# Shaping a minibinder for a cyclin-like domain

The target was a cyclin-like domain-containing protein from Rhabditida.

Target sequence: MAWIEKQKSFHRRFQNLRFFGCSLIQEGAVLLKLPQVAAATGQILFQRFYYLKSFLKFRYEHTVMACLLLASKIEEEPRRTRDVYNVFYRLEQLHKLRESGRPVNE

Starting binder: MSEKQEKELDRLLNEQAELIKLFLKLEASDDPEDKKKAEETFKKIEKIMIELQKGGFFSGYDKLR

Folding the sequences together gives this model.
Amino acid sequence: MAWIEKQKSFHRRFQNLRFFGCSLIQEGAVLLKLPQVAAATGQILFQRFYYLKSFLKFRYEHTVMACLLLASKIEEEPRRTRDVYNVFYRLEQLHKLRESGRPVNE
Amino acid sequence: MSEKQEKELDRLLNEQAELIKLFLKLEASDDPEDKKKAEETFKKIEKIMIELQKGGFFSGYDKLR
Repeated sequence: MAWIEKQKSFHRRFQNLRFFGCSLIQEGAVLLKLPQVAAATGQILFQRFYYLKSFLKFRYEHTVMACLLLASKIEEEPRRTRDVYNVFYRLEQLHKLRESGRPVNE
Repeated sequence: MSEKQEKELDRLLNEQAELIKLFLKLEASDDPEDKKKAEETFKKIEKIMIELQKGGFFSGYDKLR
């Protein structure tokens, strides 16, 4: 039934975006040479924000960056906003190249 | 400009980071008053996230997209 298949696809896409955001935080932390505790903190923050009703008004990629910036400050290993920004821009470029060979998802 | 906006963003993120540290401490407490304060603190954290979006934090990234 098409409606059931649409419900499964929506749920899978919602969970995939949540996991993808956590993956971006991990990858960004590695590129910024942040300790694993900061990556974990950022992932926890992202997941807490991901389920807020106001999250629907936030841009996904900007929330990911904010969570990693916050995590770096919380764990006393601050990174400059510009450096985090440049790292996530590079990650998005790399993921676009991978996606052009394998469509992400509609 | 972007440098001035970057400093304002950093100020907001520093404030939010301190609120998150406080929130985690209050949530760990067994005192019902501290749990109530934790709820109030998290509302401030969420408010700052809304301000980050309105303050243009995301506009530079959008231009690169």

Every structure and every verdict on binding here came from prediction, not measurement.

## Round 1: position 14

The binder received aspartate in place of Asn14, which had hydrogen-bonded to the target's Lys73. The variant came out ahead in the prediction and became the working design. Asp14 formed a salt bridge with Lys73, and the pose shifted. A negative side chain probably suited the positive lysine better than a neutral amide had.

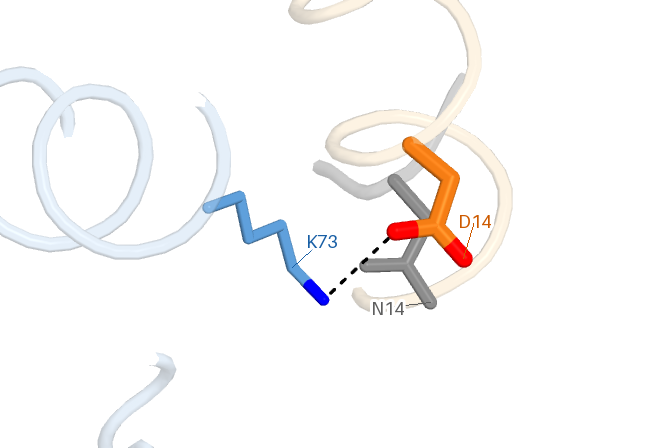
Aspartate in place of Asn14 near the target's Lys73, with the old side chain gray, the new one orange and target residues blue. Each close-up shows one of several predicted models, with close polar atoms joined by dashes; only those that persist from model to model count as bonds in the text.

## Round 2: position 61

Tryptophan went in place of Tyr61 in the binder's third helix, where tyrosine had touched the target's Glu61, Met65 and Phe88 and hydrogen-bonded to its Glu92. This scored below the working design and was dropped. The larger ring added the target's Tyr85 and Tyr89 but lost the hydrogen bond, which the extra surface may not have repaid.

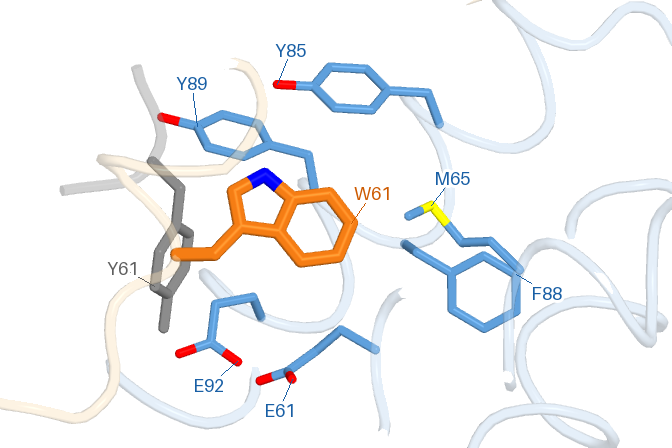
Tryptophan in place of Tyr61 among target residues Met65, Tyr85, Phe88 and Glu92, with the old binder overlaid on the new pose.

## Round 3: position 13

Lysine was put in place of the binder's Leu13, a first-helix residue nestled against the target's Leu69, Leu70 and Lys73. The replacement was predicted to be very harmful and was discarded. Lys13 only grazed the target's Leu70 and Thr81, and the binder's Asp10 lost its salt bridge to Lys73. A positive charge probably fitted poorly on a greasy patch beside another lysine.

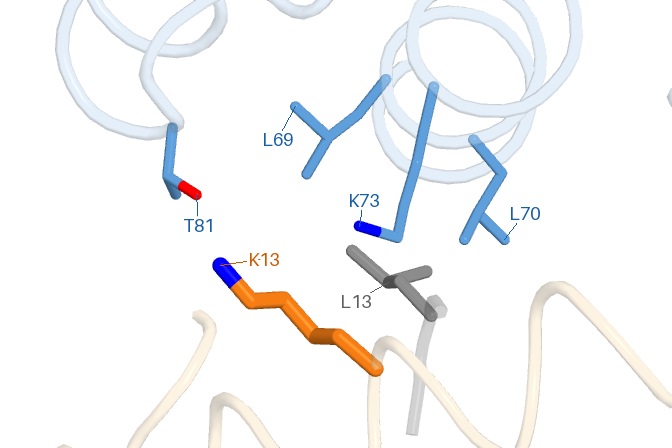
Lysine in place of Leu13 near target residues Leu69, Leu70, Lys73 and Thr81.

## Round 4: positions 4 and 46

The binder took glutamate in place of Lys4, which had no lasting target contact, and methionine in place of second-helix Glu46, which had touched the target's Leu52. The pair was expected to hurt and was not kept. Glu4 stayed clear of the target, while Met46 met its Phe49, Leu52 and Phe55. These contacts did not explain the setback.

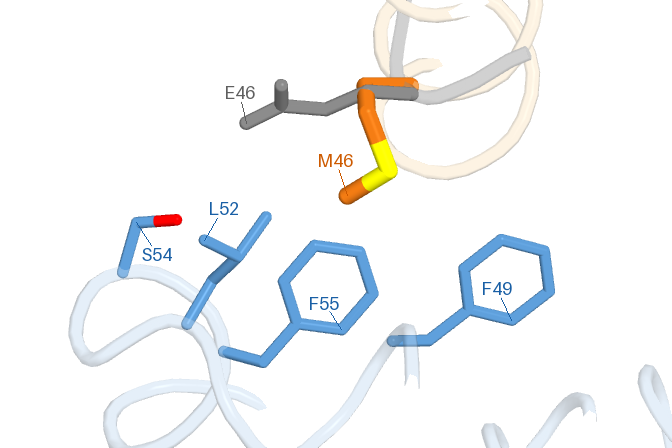
Methionine in place of Glu46 near target residues Phe49, Leu52, Ser54 and Phe55.

## Round 5: position 16

This round tried tryptophan in place of the binder's Gln16, which had rested on the target's Leu70. By the model, the variant was far less likely to bind, and it was abandoned. It could not be placed reliably on the target, perhaps because the bulky ring lacked room.

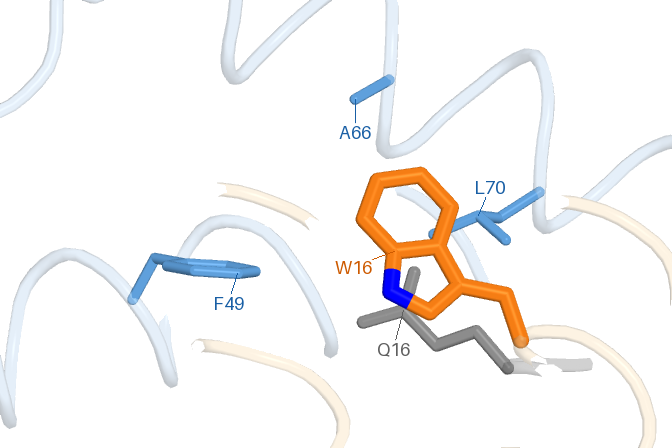
Tryptophan in place of Gln16 near target residues Phe49, Ala66 and Leu70.

## Round 6: position 23

Arginine went in place of the binder's Phe23, whose ring had lain against the target's Arg48. The replacement was predicted to be harmless but no real gain, so the working design stood. Arg23 brought a like charge close to Arg48. Exposure to water may have softened the repulsion, or new contacts from the binder's third helix to the target's Tyr89 may have offset it.

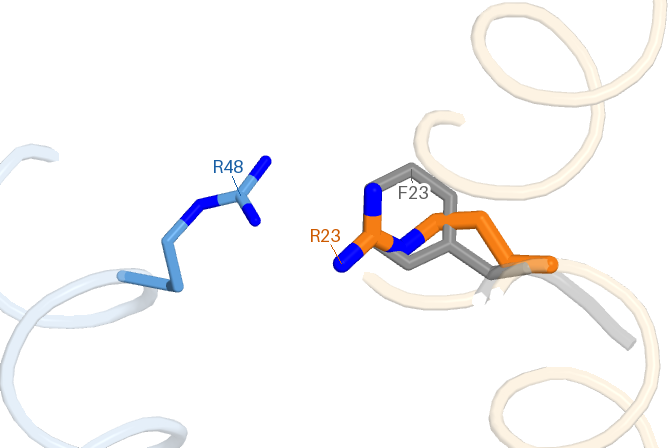
Arginine in place of Phe23 beside the target's Arg48.

## Round 7: positions 46 and 58

The binder received aspartate in place of Glu46, a neighbor of the target's Leu52, and tyrosine in place of Phe58. That third-helix phenylalanine had sat among the target's His62, Met65, Ala66, Leu69 and Tyr85, hydrogen-bonding to His62 through the backbone. The variant fell far behind in the prediction and was dropped. No dependable complex emerged. A hydroxyl might have been hard to bury in that largely nonpolar pocket, though the shortened acid could also have mattered.

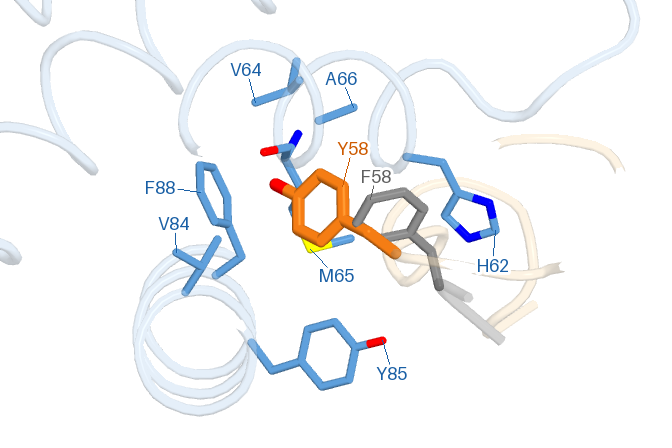
Tyrosine in place of Phe58, overlaid on the earlier pose near target residues His62, Met65, Ala66 and Tyr85.

## Round 8: positions 53 and 61

Histidine in place of the binder's Gln53, which had touched the target's Phe58, was combined with tryptophan in place of Tyr61, whose target partners were Glu61, Met65, Phe88 and Glu92. The pair scored above the working design, and both were carried forward. His53 lay against the target's Phe55 and Phe58 and hydrogen-bonded to its Thr63, while Trp61 repeated its round 2 contacts. Since tryptophan alone had been predicted to hurt, histidine apparently made the difference, offering both a ring and a polar group.

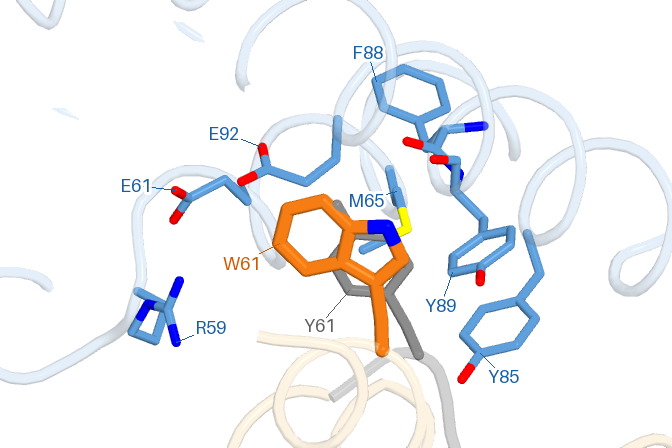
Tryptophan in place of Tyr61 among target residues Glu61, Met65, Tyr85, Phe88 and Tyr89.

## Round 9: positions 14 and 64

The binder took proline in place of Asp14, the salt-bridge partner of the target's Lys73, and phenylalanine in place of Leu64, which had touched the target's Tyr89. These were expected to hurt badly and were discarded. The binder adopted a different pose, with Pro14 by the target's Leu69 and Phe64 by its Phe20 and Tyr60. Proline removed the charge and probably strained the helix, although its effect was not isolated.

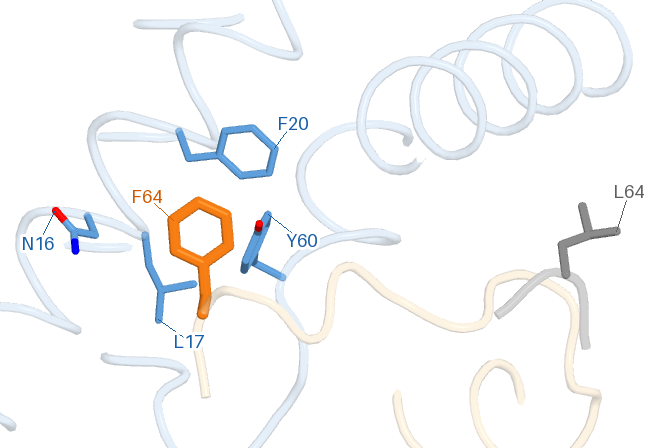
Phenylalanine in place of Leu64 near target residues Phe20 and Tyr60, with the old binder overlaid on the new pose.

## Round 10: positions 16 and 42

Glutamate went in place of the binder's Gln16 and tyrosine in place of its Phe42, which had touched the target's Leu70 and Leu52, respectively. The variant came out about level in the prediction and was not adopted. Neither new residue held a steady target contact, and several first-helix contacts faded, suggesting that the two original contacts contributed little.

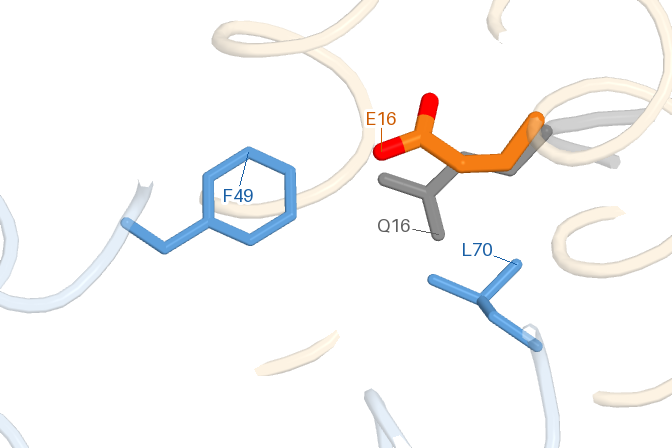
Glutamate in place of Gln16 near target residues Phe49 and Leu70.

## Round 11: positions 54, 58 and 60

The binder received arginine in place of Lys54, glutamate in place of Phe58 and lysine in place of Gly60. Lys54 had touched the target's Phe58, the binder's Phe58 had filled the pocket by the target's Met65, and Gly60 had brushed the target's Tyr85. The trio scored far below the working design and was dropped. Its position on the target was uncertain. Charge in the nonpolar pocket was a plausible cause, though not separable from the other replacements.

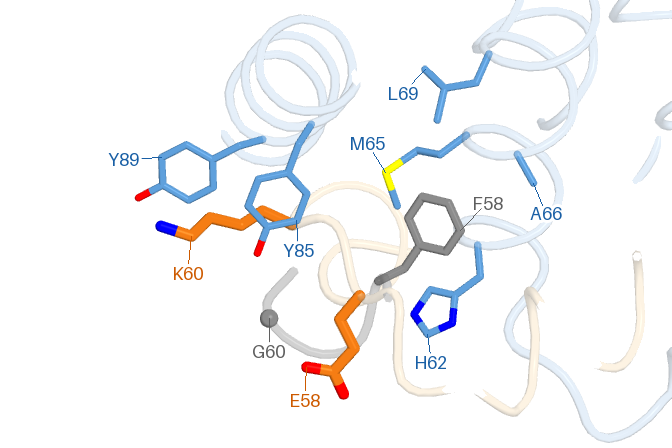
Glutamate in place of Phe58 and lysine in place of Gly60, overlaid on the earlier pose near target residues His62, Met65, Leu69 and Tyr85.

## Round 12: positions 45 and 49

Leucine went in place of the binder's Ile45 and tryptophan in place of its Met49. Both had touched the target's Phe49, with the methionine also reaching Phe55 and Ala66. The model rated this variant much less likely to bind, and it was set aside. No convincing arrangement was found. A rigid indole may have crowded a space that flexible methionine fitted, though leucine could have contributed.

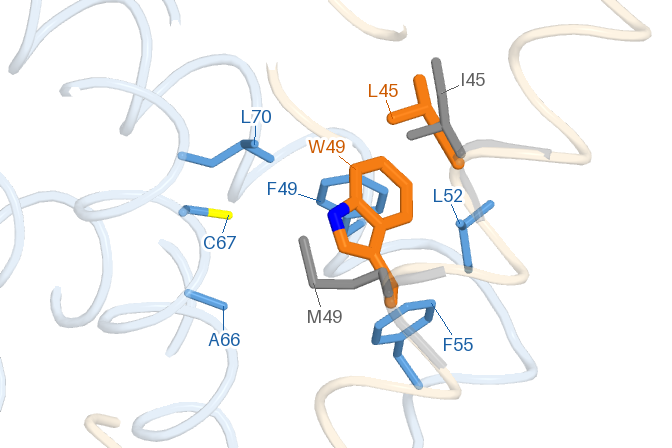
Tryptophan in place of Met49 and leucine in place of Ile45, overlaid on the earlier pose near target residues Phe49, Phe55, Ala66 and Leu70.

## Round 13: positions 27, 46 and 62

The binder took arginine in place of Glu27, glutamine in place of Glu46 and glutamate in place of Asp62. On the target, Glu27 had paired with Arg48, Glu46 had met Leu52 and Ser54, and Asp62 had engaged Arg59 and His62. The combination was predicted to be very harmful and was rejected. Arg27 faced Arg48 with a like charge. Gln46 and Glu62 kept Leu52 and Arg59 but lost the hydrogen bonds to Ser54 and His62. Repulsion and lost bonds may both have counted.

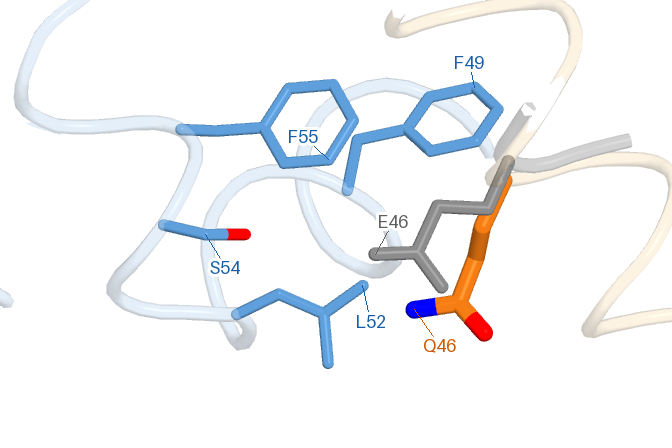
Glutamine in place of Glu46 near target residues Phe49, Leu52, Ser54 and Phe55.

## Round 14: position 59

Tyrosine was tried in place of the binder's Ser59, which had only skimmed the target's His62. It came out behind in the prediction and was not retained. Tyr59 made fuller contact with His62, while the binder's Phe42 parted from the target's Leu52. The contacts offered no clear explanation.

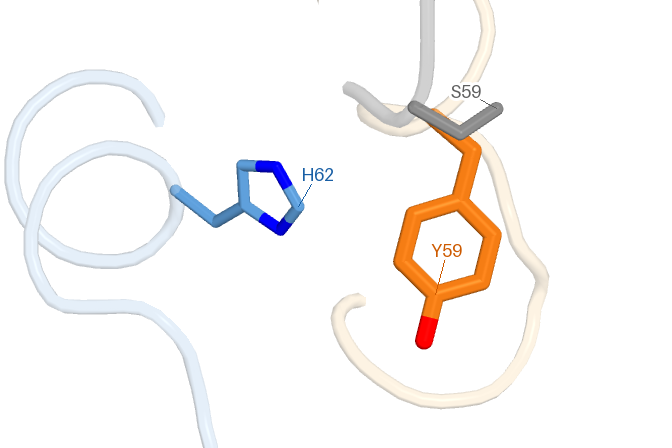
Tyrosine in place of Ser59 beside the target's His62.

## Round 15: position 42

The binder received tryptophan in place of Phe42, which had leaned on the target's Leu52. This was expected to help and entered the working design. Trp42 lay against the target's Arg48 and Phe49, and the binder's Ile50 picked up Leu52. The broad ring probably suited both the arginine and its aromatic neighbor, outweighing contacts lost with the target's Thr81 and Ser54.

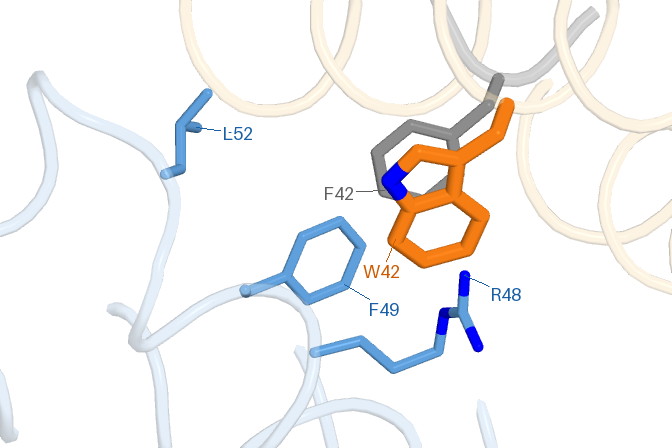
Tryptophan in place of Phe42 near target residues Arg48, Phe49 and Leu52.

## Round 16: positions 23, 24 and 48

The binder took leucine in place of Phe23, phenylalanine in place of Leu24 and glycine in place of Ile48. Only Phe23 had held a steady target contact, with Arg48. The variant scored above the working design and succeeded it. Leu23 grazed the target's Arg48, Phe24 brushed its Thr41, Leu45 and Arg48, and Gly48 had no lasting partner. The binder's Met1 and Glu6 gained contact with the target's Thr81. A subtle reseating was possible, but no single replacement could be credited.

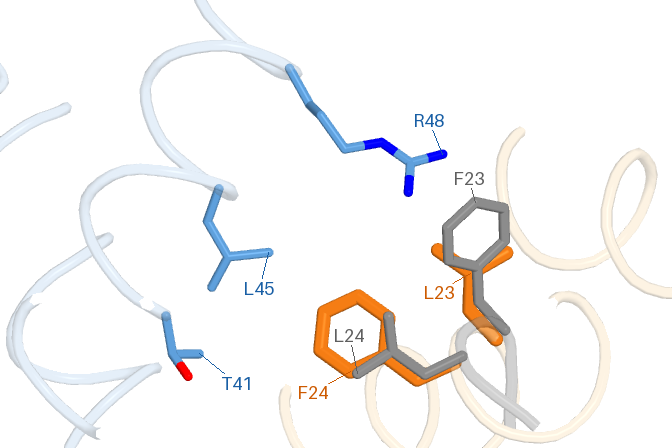
Leucine in place of Phe23 and phenylalanine in place of Leu24 near target residues Thr41, Leu45 and Arg48.

## What the predictions favored

The round 16 design was the best overall, far ahead of the start in the prediction, with a confidently modelled interface. It carried Asp14, Leu23, Phe24, Trp42, Gly48, His53 and Trp61.

Final binder: MSEKQEKELDRLLDEQAELIKLLFKLEASDDPEDKKKAEETWKKIEKGMIELHKGGFFSGWDKLR

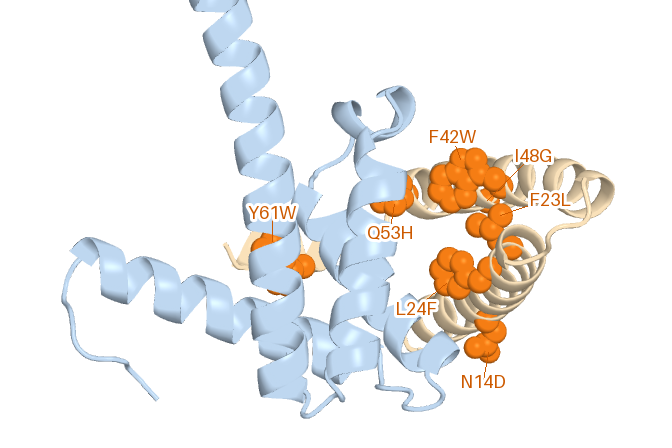
The final complex, with the target pale blue, the binder pale orange and side chains that differ from the start as orange spheres.

The predictions favored a nonpolar center: the binder's Leu13 and Ile20 around the target's Leu70, its Ile45 and Met49 against the target's Phe49, and its Phe58 in the pocket by the target's Met65. Rings suited binder positions 42 and 53, with tryptophan beside the target's Arg48 and histidine hydrogen-bonding to its Thr63. The binder's Trp61 covered the target's Tyr85 and Phe88, but came out ahead only alongside His53. Acids at binder positions 10 and 14 met the target's Lys73, and those at 27 and 62 met its Arg48 and Arg59.

The predictions disfavored lysine at binder position 13, tryptophan at 16 and tyrosine at 59. Less certainly, because other replacements came with them, they argued against proline at 14, arginine at 27, tryptophan at 49, a hydroxyl or charge at 58, and giving up glutamate at 46.